Reading a designed minibinder against Buchnera FabZ, one round at a time

The residue that stands out at this site is a glutamate on a target helix, the only acidic side chain in a patch made mostly of greasy, aromatic and basic ones. Around it are isoleucines, leucines, a phenylalanine and a proline, and beside them runs an exposed strand with a tyrosine, two serines, a histidine and another phenylalanine, leading into a run of lysines. A binder here has to cover grease, pair with a strand edge and handle positive charge all at once. The target is FabZ, the 3-hydroxyacyl-ACP dehydratase of Buchnera aphidicola, an enzyme of fatty acid synthesis.

Target sequence: MYENNIFDLDFIFNALHHRYPFLLVDRIIKFEKDNFIISIKNVTINEYYFQGHFPIKKIVPGILLIESIAQTAGIFLFQNNISQKCAKKYYLSSIHKAQFKKPVIPGDQMIIKVILDQFFKNFYKFNALIKVDNNIVCKSIITCTNF

The binder is a 74-residue minibinder.

Starting design: SEWTLVEASKETFKDKNGNENVLVTGLFRDDSGKEVAVADFLKGYQDVELVIKNINILSSEFAALTLRLLKHFS

This is the structural model for those sequences.
């Protein structure tokens, strides 16, 4: 019985509507209310987007690093605002900055940290960081809205 | 809703490390006339940067449209 694992797959399924092949978070490893969340996405050779990206060289598209961040932010908002009933609709308003430092490839484990910077009403600005093997592969600042 | 790619372009540039890369951009329009601009990089990424503002769709839709743009140029 895994009663003590509050951040299991059922938790993720409850927090997000996303499913295969577009669910880009495997695990939540830390959550701190009003502060941050840390998630994991394991990148395998079997990811559906590698059929198109790229036939010769398998690299995770930059936009999917941003989507993994956005899904992690959505889980943060779900848990952070658990007492509020929202539609789990996470609109992307702006990518203020997305820096893609190093390619992410099959076999990599992405450690995704999303930090709440500020919010106003239902607009949330996040600072985010992705590491692979303790090296920064992506940094971004995004604004999301939810309903 | 159905999205149509109505404009697409690519631009070759040298990144901060002197390596050639390609920025692709696209404009999608849905059945109601709503438009969304998307962008990403074709040749992988090493030390490149992107800014996109005035997005107003689900993050998953934005990602899906961007993947369609990448496939268009692949």
């Amino acid at each position: 019985m895994y009663e003590n694992n509050i951040f299991d797959l059922d938790f993720i399924f409850n927090a997000l509507h996303h499913r295969y092949p577009f669910l880009l978070v495997d695990r939540i490893i830390k959550f701190e209310k009003d502060n941050f969340i840390i998630s994991i996405k394991n990148v395998t050779i079997n990811e559906y987007y590698f059929q198109g990206h790229f036939p010769i060289k398998k690299i995770v598209p930059g936009i999917l690093l941003i989507e993994s961040i956005a899904q992690t932010a959505g889980i943060f908002l779900f848990q952070n605002n658990i007492s509020q009933k929202c539609a789990k609709k996470y609109y992307l308003s702006s990518i203020h900055k997305a820096q893609f430092k190093k390619p992410v490839i099959p076999g990599d484990q992405m450690i995704i940290k999303v930090i709440l910077d500020q919010f106003f009403k239902n607009f949330y600005k996040f600072n985010a960081l992705i590491k692979v093997d303790n090296n920064i592969v992506c940094k971004s600042i995004i604004t999301c809205t939810n309903f | 809703s159905e999205w149509t790619l109505v404009e697409a372009s690519k631009e070759t540039f040298k990144d901060k490390n002197g390596n050639e890369n390609v920025l692709v951009t696209g404009l999608f329009r849905d059945d109601s006339g709503k438009e969304v601009a998307v962008a990403d990089f074709l040749k992988g990424y090493q030390d490149v940067e992107l800014v996109i503002k005035n997005i107003n769709i689900l993050s998953s839709e934005f990602a899906a449209l961007t993947l369609r743009l990448l496939k268009h140029f692949s």

No measured affinities support anything below: the structures and the outcomes are all computed predictions. Each round changes a few binder residues in the working design, and a change is kept only if the variant is predicted to bind better.

In the starting model, binder strand 3 and the loop after it (residues 40 to 49) face target Gly62, Phe100 and the lysines. Strand 4 and its following loop (50 to 58) run along target residues 91 to 98. Helix 1, from residue 59 on, lies over Phe22, Ile63, Leu64 and Glu67.

Round 1 is D47E + N56K + I57V + T66V. Asp47, in the loop after strand 3, pairs backbone to backbone with target Phe100 and Lys101. Asn56 only grazes Tyr91 and Leu92, Ile57 makes a backbone hydrogen bond to Leu92, and Thr66 on the helix rests against Ile63. Engagement of the target by the D47E + N56K + I57V + T66V variant is predicted to wane, by a large margin, so the starting design stays the working design. Glu47 keeps only the Phe100 bond, Lys56 has no lasting contact, Val57 loses its bond to Leu92, and Val66 still sits on Ile63. The likely problem is the loosened backbone pairing, though no single mutation can be blamed.

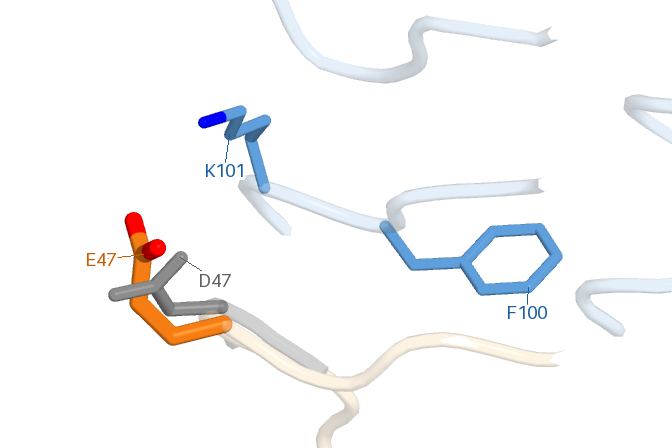
Close-up of D47E, old side chain gray and new one orange, with target Phe100 and Lys101 in blue. Here and below, any dashes link polar atoms that lie close in one sampled model; only those that persist from model to model count as bonds in the text.

Round 2 is I52P + K53R + L70Y. Ile52, in strand 4, bonds through its backbone to target Ile95. Lys53 lightly brushes Ser93 and Ser94, and Leu70, far along the helix, covers His53. Introducing I52P + K53R + L70Y is predicted to lower binding to the target, and by a lot; the working design is unchanged. The model doesn't settle on a trustworthy placement, so there are no new contacts to read. Proline has no backbone NH to offer, which probably hurts in a strand that pairs with the target, but the other two mutations can't be cleared.

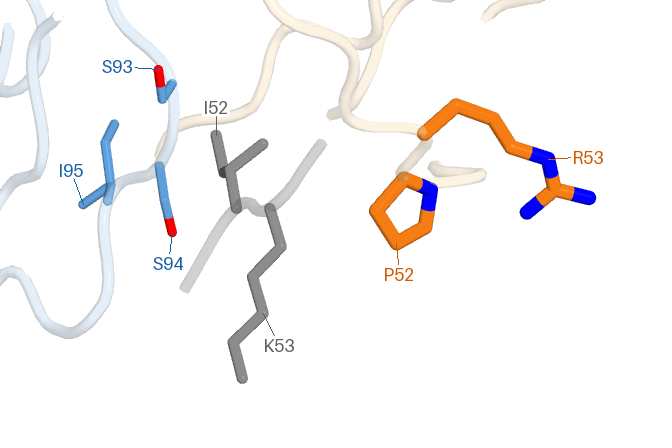
I52P and K53R laid onto the earlier design's pose, near target Ser93, Ser94 and Ile95.

Round 3 is N17K + V51D + L58P. Asn17 sits in a loop away from the target. Val51, in strand 4, lies against target His96, and Leu58, just before the helix, covers Lys89 and Tyr91. Predicted annotation for N17K + V51D + L58P: affinity-enhancing. All three mutations carry forward into the working design. Asp51 still touches His96 but now also hydrogen-bonds to it, and its side chain bonds to the backbone of Lys97. Pro58 keeps Tyr91 and gives up Lys89, while Lys17 stays clear of the target. An acidic, polar side chain plausibly suits this histidine and lysine stretch better than valine does, but the three changes were never separated.

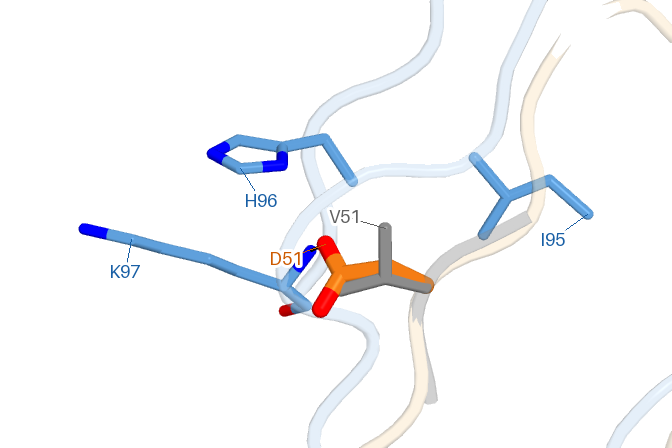
Close-up of V51D with target Ile95, His96 and Lys97.

Round 4 is E49D + D51E + L67I. Glu49 lies against target Lys97 and Gln99 and hydrogen-bonds to Gln99. Asp51 has the bonds just described. Leu67, on the helix, fills in against Phe22, Pro61 and Leu64. Once E49D + D51E + L67I is made, the modelled interaction with the target is badly undermined, and the working design stands. Asp49 merely skims the strand, Glu51 touches His96 without either hydrogen bond, and Ile67 loses Phe22. Both acidic swaps keep the charge and change only the length, so reach probably matters here as well as charge.

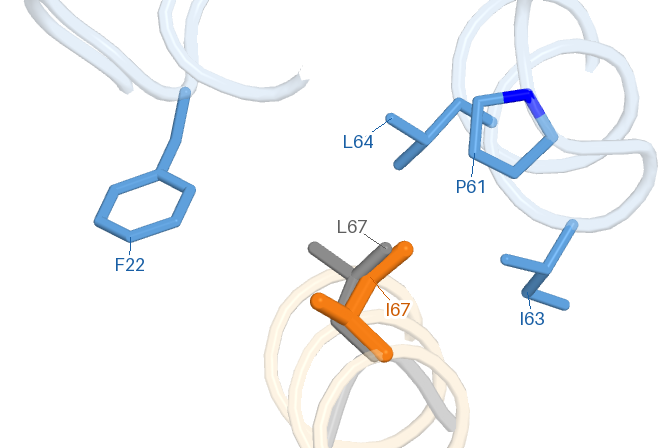
Close-up of L67I with target Phe22, Pro61, Ile63 and Leu64.

Round 5 is D51S + I57H + P58L + A63L. Asp51 holds His96 and Lys97, Ile57 bonds to Leu92 through its backbone, Pro58 covers Tyr91, and Ala63, on the helix, sits against target Glu67. Predicted binding after D51S + I57H + P58L + A63L is much weaker, and nothing is carried forward. The variant gets no reliable pose, so its contacts can't be compared. Serine lacks aspartate's negative charge, and leucine is bulkier than alanine beside Glu67; either could contribute.

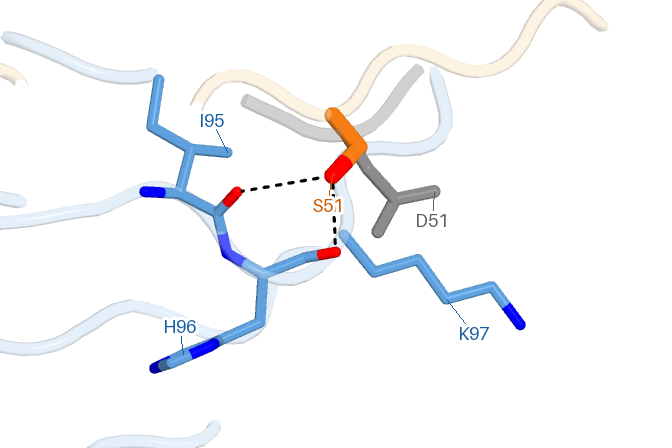
Close-up of D51S with target Ile95, His96 and Lys97.

Round 6 is G44F + I52S + S60M + L67V. Gly44 just grazes target Ile59. Ile52 pairs with Ile95 and also covers its side chain, Ser60 makes a backbone hydrogen bond to Glu67, and Leu67 touches Phe22, Pro61 and Leu64. On this prediction, G44F + I52S + S60M + L67V would make binding far weaker, so the working design is kept. Again the model can't place the variant with any assurance. Serine for isoleucine and valine for leucine both remove greasy surface from a greasy patch, which is a reasonable suspicion and no more.

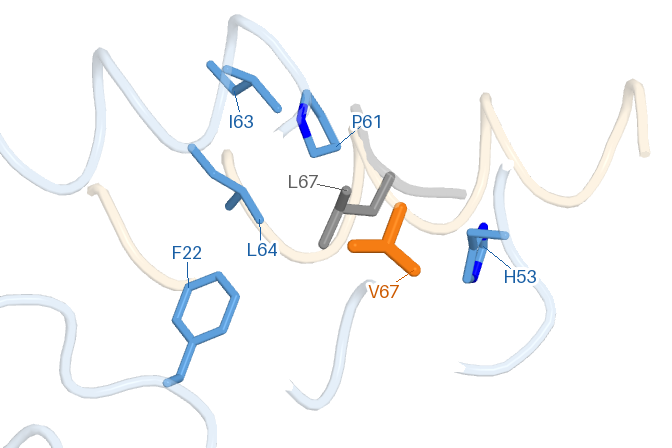
L67V laid onto the earlier design's pose, near target Phe22, His53, Pro61, Ile63 and Leu64.

Round 7 is D47G + D51E + I55M + A64V. Asp47 now forms a salt bridge with Lys101 besides its backbone pairing. Asp51 bonds to His96 and Lys97, Ile55 nestles among Leu92, Ser93, Ser94 and Ile95 with a backbone bond to Ser93, and Ala64 just brushes Phe22. Engagement of the target by the D47G + D51E + I55M + A64V variant is predicted to wane sharply, and the working design is untouched. No dependable pose comes out. Glycine has no charge to offer Lys101, a probable loss, but three other positions moved too.

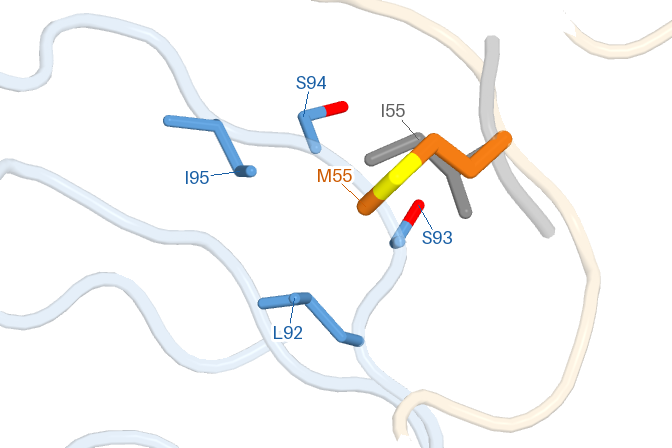
Close-up of I55M with target Leu92, Ser93, Ser94 and Ile95.

Round 8 is D40I + K53H + N56M + P58W. The side chain of Asp40, in strand 3, hydrogen-bonds to the backbone of target Gly62 and Ile63. Lys53 skims Ser93 and Ser94, Asn56 bonds to Leu92 and Ser93, and Pro58 covers Tyr91. Introducing D40I + K53H + N56M + P58W is predicted to lower binding to the target heavily, so the working design remains. The pose is unresolved. Isoleucine can't make aspartate's side-chain hydrogen bonds, and methionine can't replace asparagine's polar group, so lost polar contacts are the likeliest explanation.

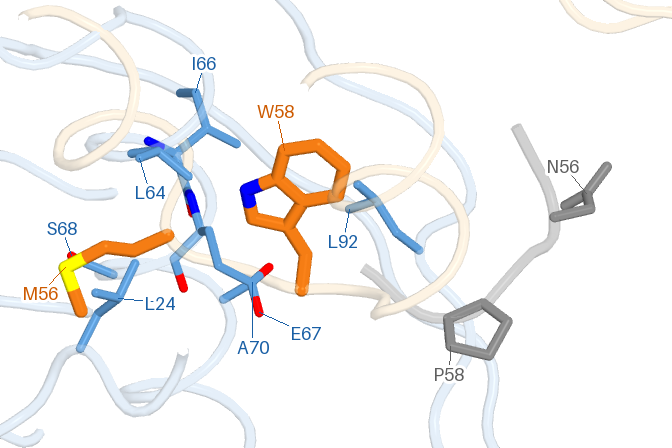
P58W and N56M laid onto the earlier design's pose, near target Leu24, Leu64, Ile66, Glu67, Ser68, Ala70 and Leu92.

Round 9 is F41L + L42Y + L67M + L70I. Phe41 stacks against target Phe100, and Leu42 has no lasting contact. Leu67 touches Phe22, Pro61 and Leu64, and Leu70 touches Phe54 and Pro61. Predicted annotation for F41L + L42Y + L67M + L70I: strongly affinity-reducing. The working design doesn't change. This variant does have a readable pose: Leu41 still meets Phe100, Tyr42 gains His53 and Phe54, Met67 trades Pro61 for Tyr49, and Ile70 trades Phe54 for Leu64. Elsewhere, Asp40 no longer rests on Gly62, and Asp47 drops its backbone bond to Lys101. The contact changes are mixed and don't fully explain so large a drop.

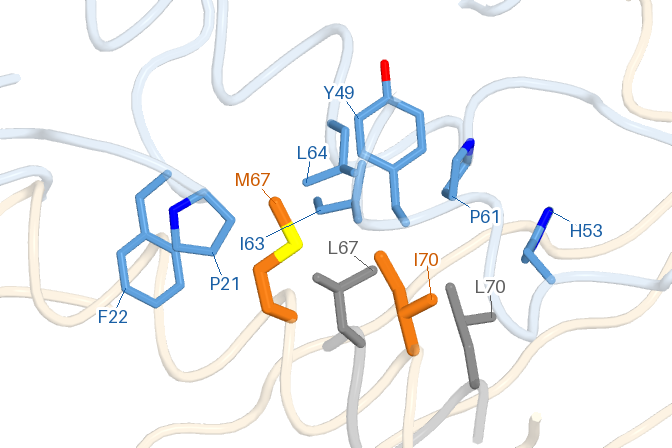
Close-up of L67M and L70I with target Pro21, Phe22, Tyr49, His53, Pro61, Ile63 and Leu64.

Round 10 is L42F + I55F + F62L + K71H. Leu42 is free of the target, Ile55 sits among residues 92 to 95, Phe62 on the helix covers Ile63, Leu92 and Ile95, and Lys71 glances off His53. Once L42F + I55F + F62L + K71H is made, the interaction with the target is predicted to be severely undermined; the working design holds. The variant can't be placed convincingly. Phenylalanine is bulkier than isoleucine at 55, and leucine loses an aromatic ring at 62, so the fit around Leu92 and Ile95 is the natural suspect.

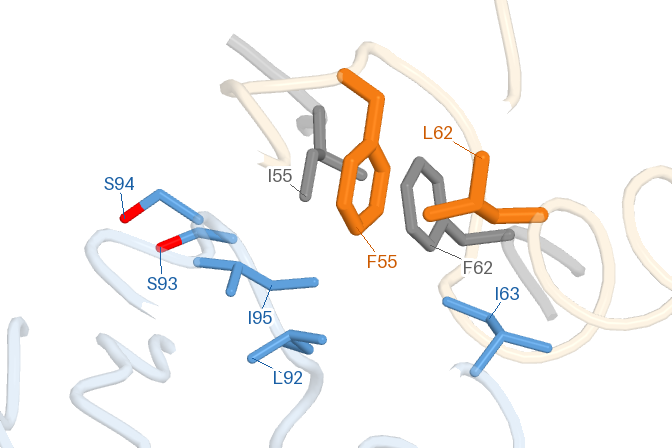
Close-up of I55F and F62L with target Ile63, Leu92, Ser93, Ser94 and Ile95.

Round 11 is D40T + Q46W + T66W. Asp40 bonds to the backbone of Gly62 and Ile63, Gln46 lightly touches Phe100 and Lys101, and Thr66 rests on Ile63. Predicted binding after D40T + Q46W + T66W is much weaker, and the working design carries on. Thr40 loses the target altogether. Trp46 touches no more than glutamine did, and Trp66 keeps Ile63. Phe41 and Val48 both come away from Phe100. Threonine lacks aspartate's charge, which may be why the Gly62 corner lets go, but the tryptophans are not exonerated.

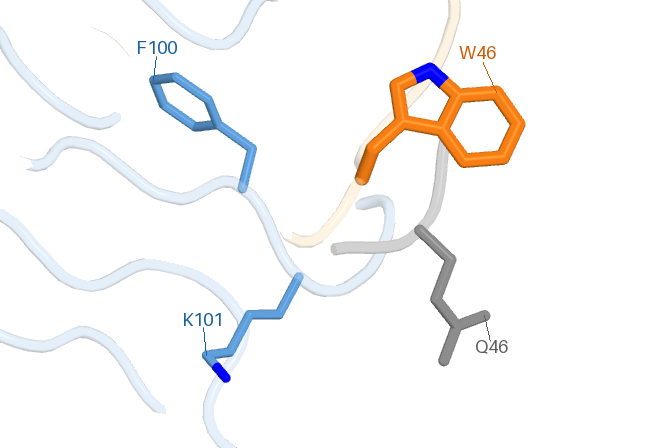
Close-up of Q46W with target Phe100 and Lys101.

Round 12 is D47E + N54D + A63I. Asp47 has its backbone pairing and the salt bridge to Lys101, Asn54 bonds backbone to backbone with Ser93, and Ala63 sits on Glu67. On this prediction, D47E + N54D + A63I would make binding far weaker, so all three are dropped. Glu47 keeps the pairing but not the salt bridge, Asp54 barely reaches Ser93, and Ile63 adds target Ile63 to Glu67. Bonds from Asn56 and Ile57 to the strand vanish too. The extra greasy contact evidently doesn't make up for the polar losses, if the model is right.

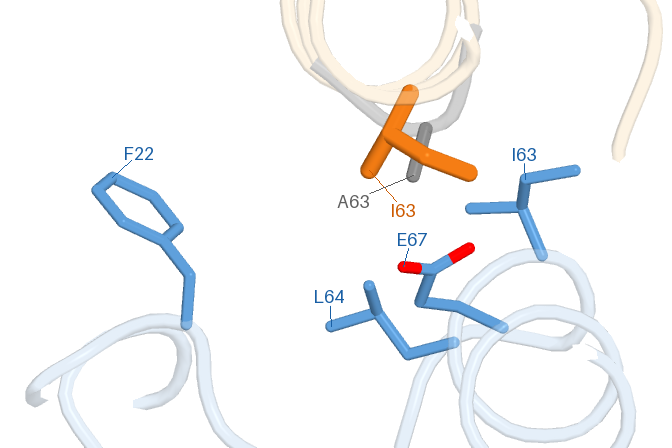
Close-up of A63I with target Phe22, Ile63, Leu64 and Glu67.

Round 13 is D30S + A37K + Q46G + A64M. Asp30 and Ala37 sit in strands 2 and 3, away from the target. Gln46 just touches Phe100 and Lys101, and Ala64 just touches Phe22. Engagement of the target by the D30S + A37K + Q46G + A64M variant is predicted to intensify, and all four mutations join the working design. Gly46 now pairs through its backbone with Phe100, Met64 lies firmly on Phe22, and Leu50 adds a bond to Lys97. Asp47 and Val48 give up their backbone bonds in exchange, though Asp47 gains one to Gln99. Methionine's larger greasy surface plausibly suits Phe22, but the four changes came together.

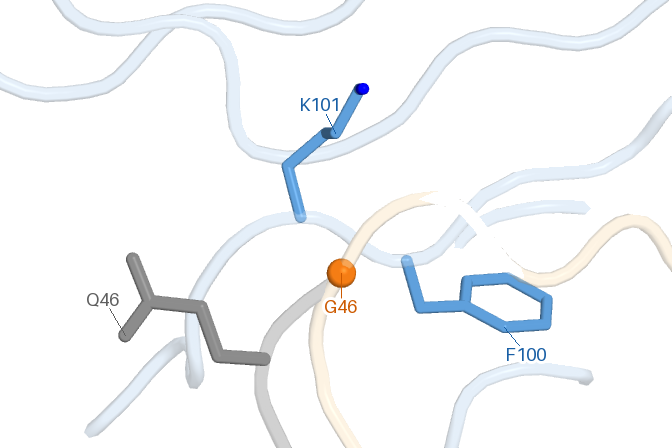
Close-up of Q46G with target Phe100 and Lys101.

Round 14 is E49A + L50V + P58V + L70M. Glu49 lies on Lys97 and Gln99, Leu50 pairs with Lys97 and Ala98, Pro58 covers Tyr91, and Leu70 rests on Pro61. Introducing E49A + L50V + P58V + L70M is predicted to lower binding to the target by a large amount, and the working design is retained. Ala49 scarcely touches the strand, Val50 keeps only Ala98, Val58 still covers Tyr91, and Met70 moves to His53. Losing an acid beside Lys97 is a likely cost.

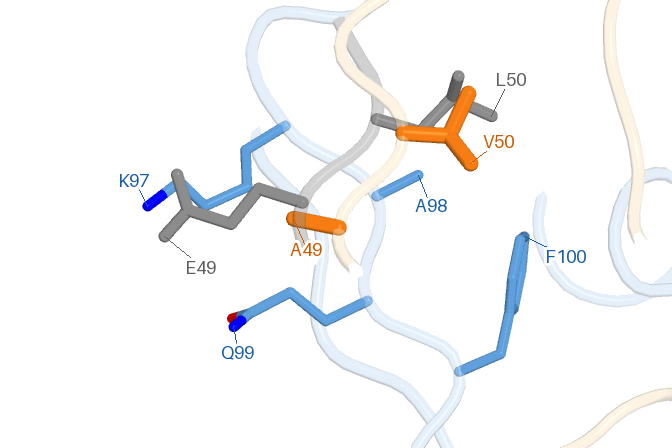
Close-up of L50V and E49A with target Lys97, Ala98, Gln99 and Phe100.

Round 15 is D40A + Y45R + N54E. Asp40 bonds to Gly62 and Ile63, Tyr45 lies across Ile59, Lys102 and Pro103, and Asn54 pairs with Ser93. Predicted annotation for D40A + Y45R + N54E: strongly affinity-reducing. The working design is unaltered. There is no pose worth reading. Arginine would put positive charge next to Lys102 in place of an aromatic ring, a plausible source of trouble alongside the loss of Asp40.

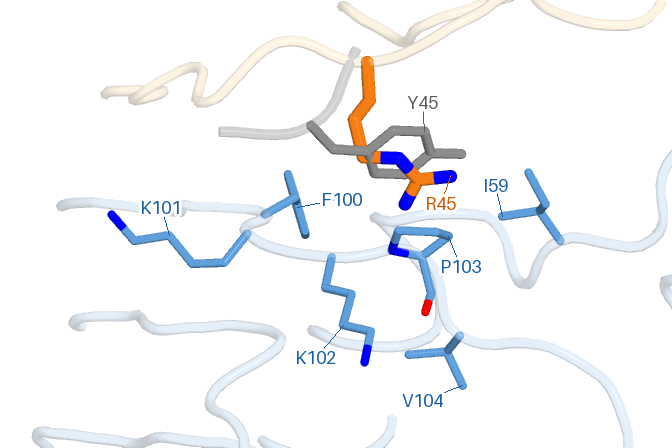
Close-up of Y45R with target Ile59, Phe100, Lys101, Lys102, Pro103 and Val104.

Round 16 is D40T + I52V + I55R + L67Y. Asp40 has its usual bonds, Ile52 pairs with and covers Ile95, Ile55 fills the stretch from Leu92 to Ile95, and Leu67 sits on Pro61, Ile63 and Leu64. Once D40T + I52V + I55R + L67Y is made, the interaction with the target is predicted to be deeply undermined, so none of it is kept. The placement is uncertain here as well. A charged arginine in Ile55's greasy spot is an easy suspect, with three others beside it.

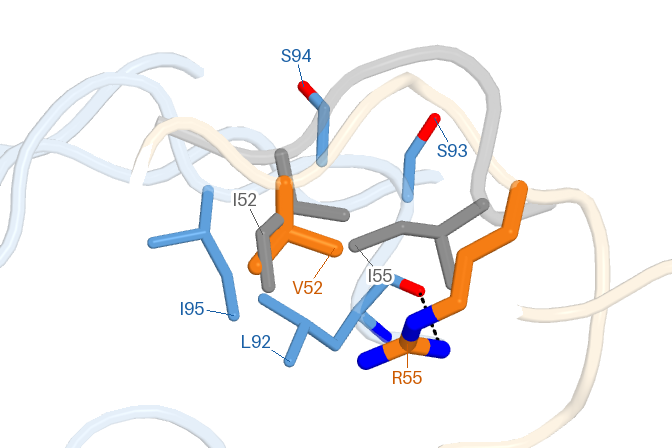
Close-up of I55R and I52V with target Leu92, Ser93, Ser94 and Ile95.

The best design overall is therefore the one from round 13. It carries N17K, D30S, A37K, Q46G, V51D, L58P and A64M, and is predicted to bind far better than the start.

Final design: SEWTLVEASKETFKDKKGNENVLVTGLFRSDSGKEVKVADFLKGYGDVELDIKNINIPSSEFAMLTLRLLKHFS

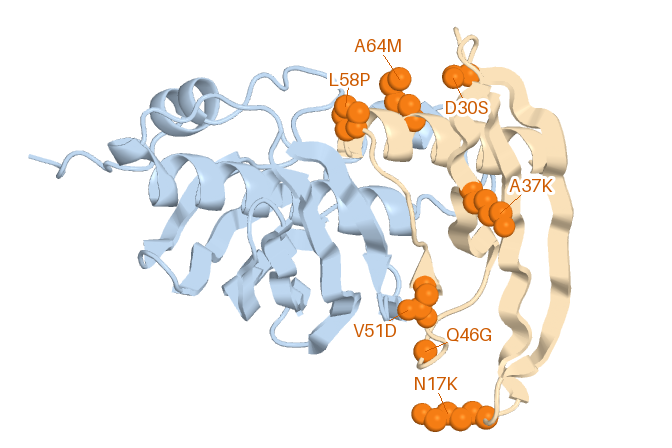
The whole final complex, target pale blue and binder pale orange, with the side chains that differ from the start as orange spheres.

So what does this target want from a binder? The predictions favor a polar, acidic edge around a greasy core. Asp40 holds the backbone of Gly62 and Ile63, and isoleucine, alanine and threonine there all came with large predicted losses. Asp51 serves His96 and Lys97, where glutamate and serine did no better. Glu49 suits Lys97 and Gln99; a shorter acid or alanine lost most of that contact. Asp47 faces Lys101, and neither glutamate nor glycine helped.

Along the target strand, the predictions favor keeping the backbone pairing of residues 50 to 57 intact, with isoleucine at 52 and 55 and asparagine at 54 and 56. On the helix they favor Phe62, a small Ala63, and leucine at 67 and 70 against Pro61 and its neighbors. Met64 on Phe22 looks useful, though valine there sat in a losing set. Tyr45 should probably stay aromatic near Lys102 and Pro103.

What to avoid, on these predictions, is proline within the pairing strand, positive charge near the lysines, and bulk added in the hope of more contact: tryptophan at 46 gained nothing visible, while glycine there came with a new backbone bond. Every round mixed several mutations, so treat each of these as a lead to test alone, not as a settled rule.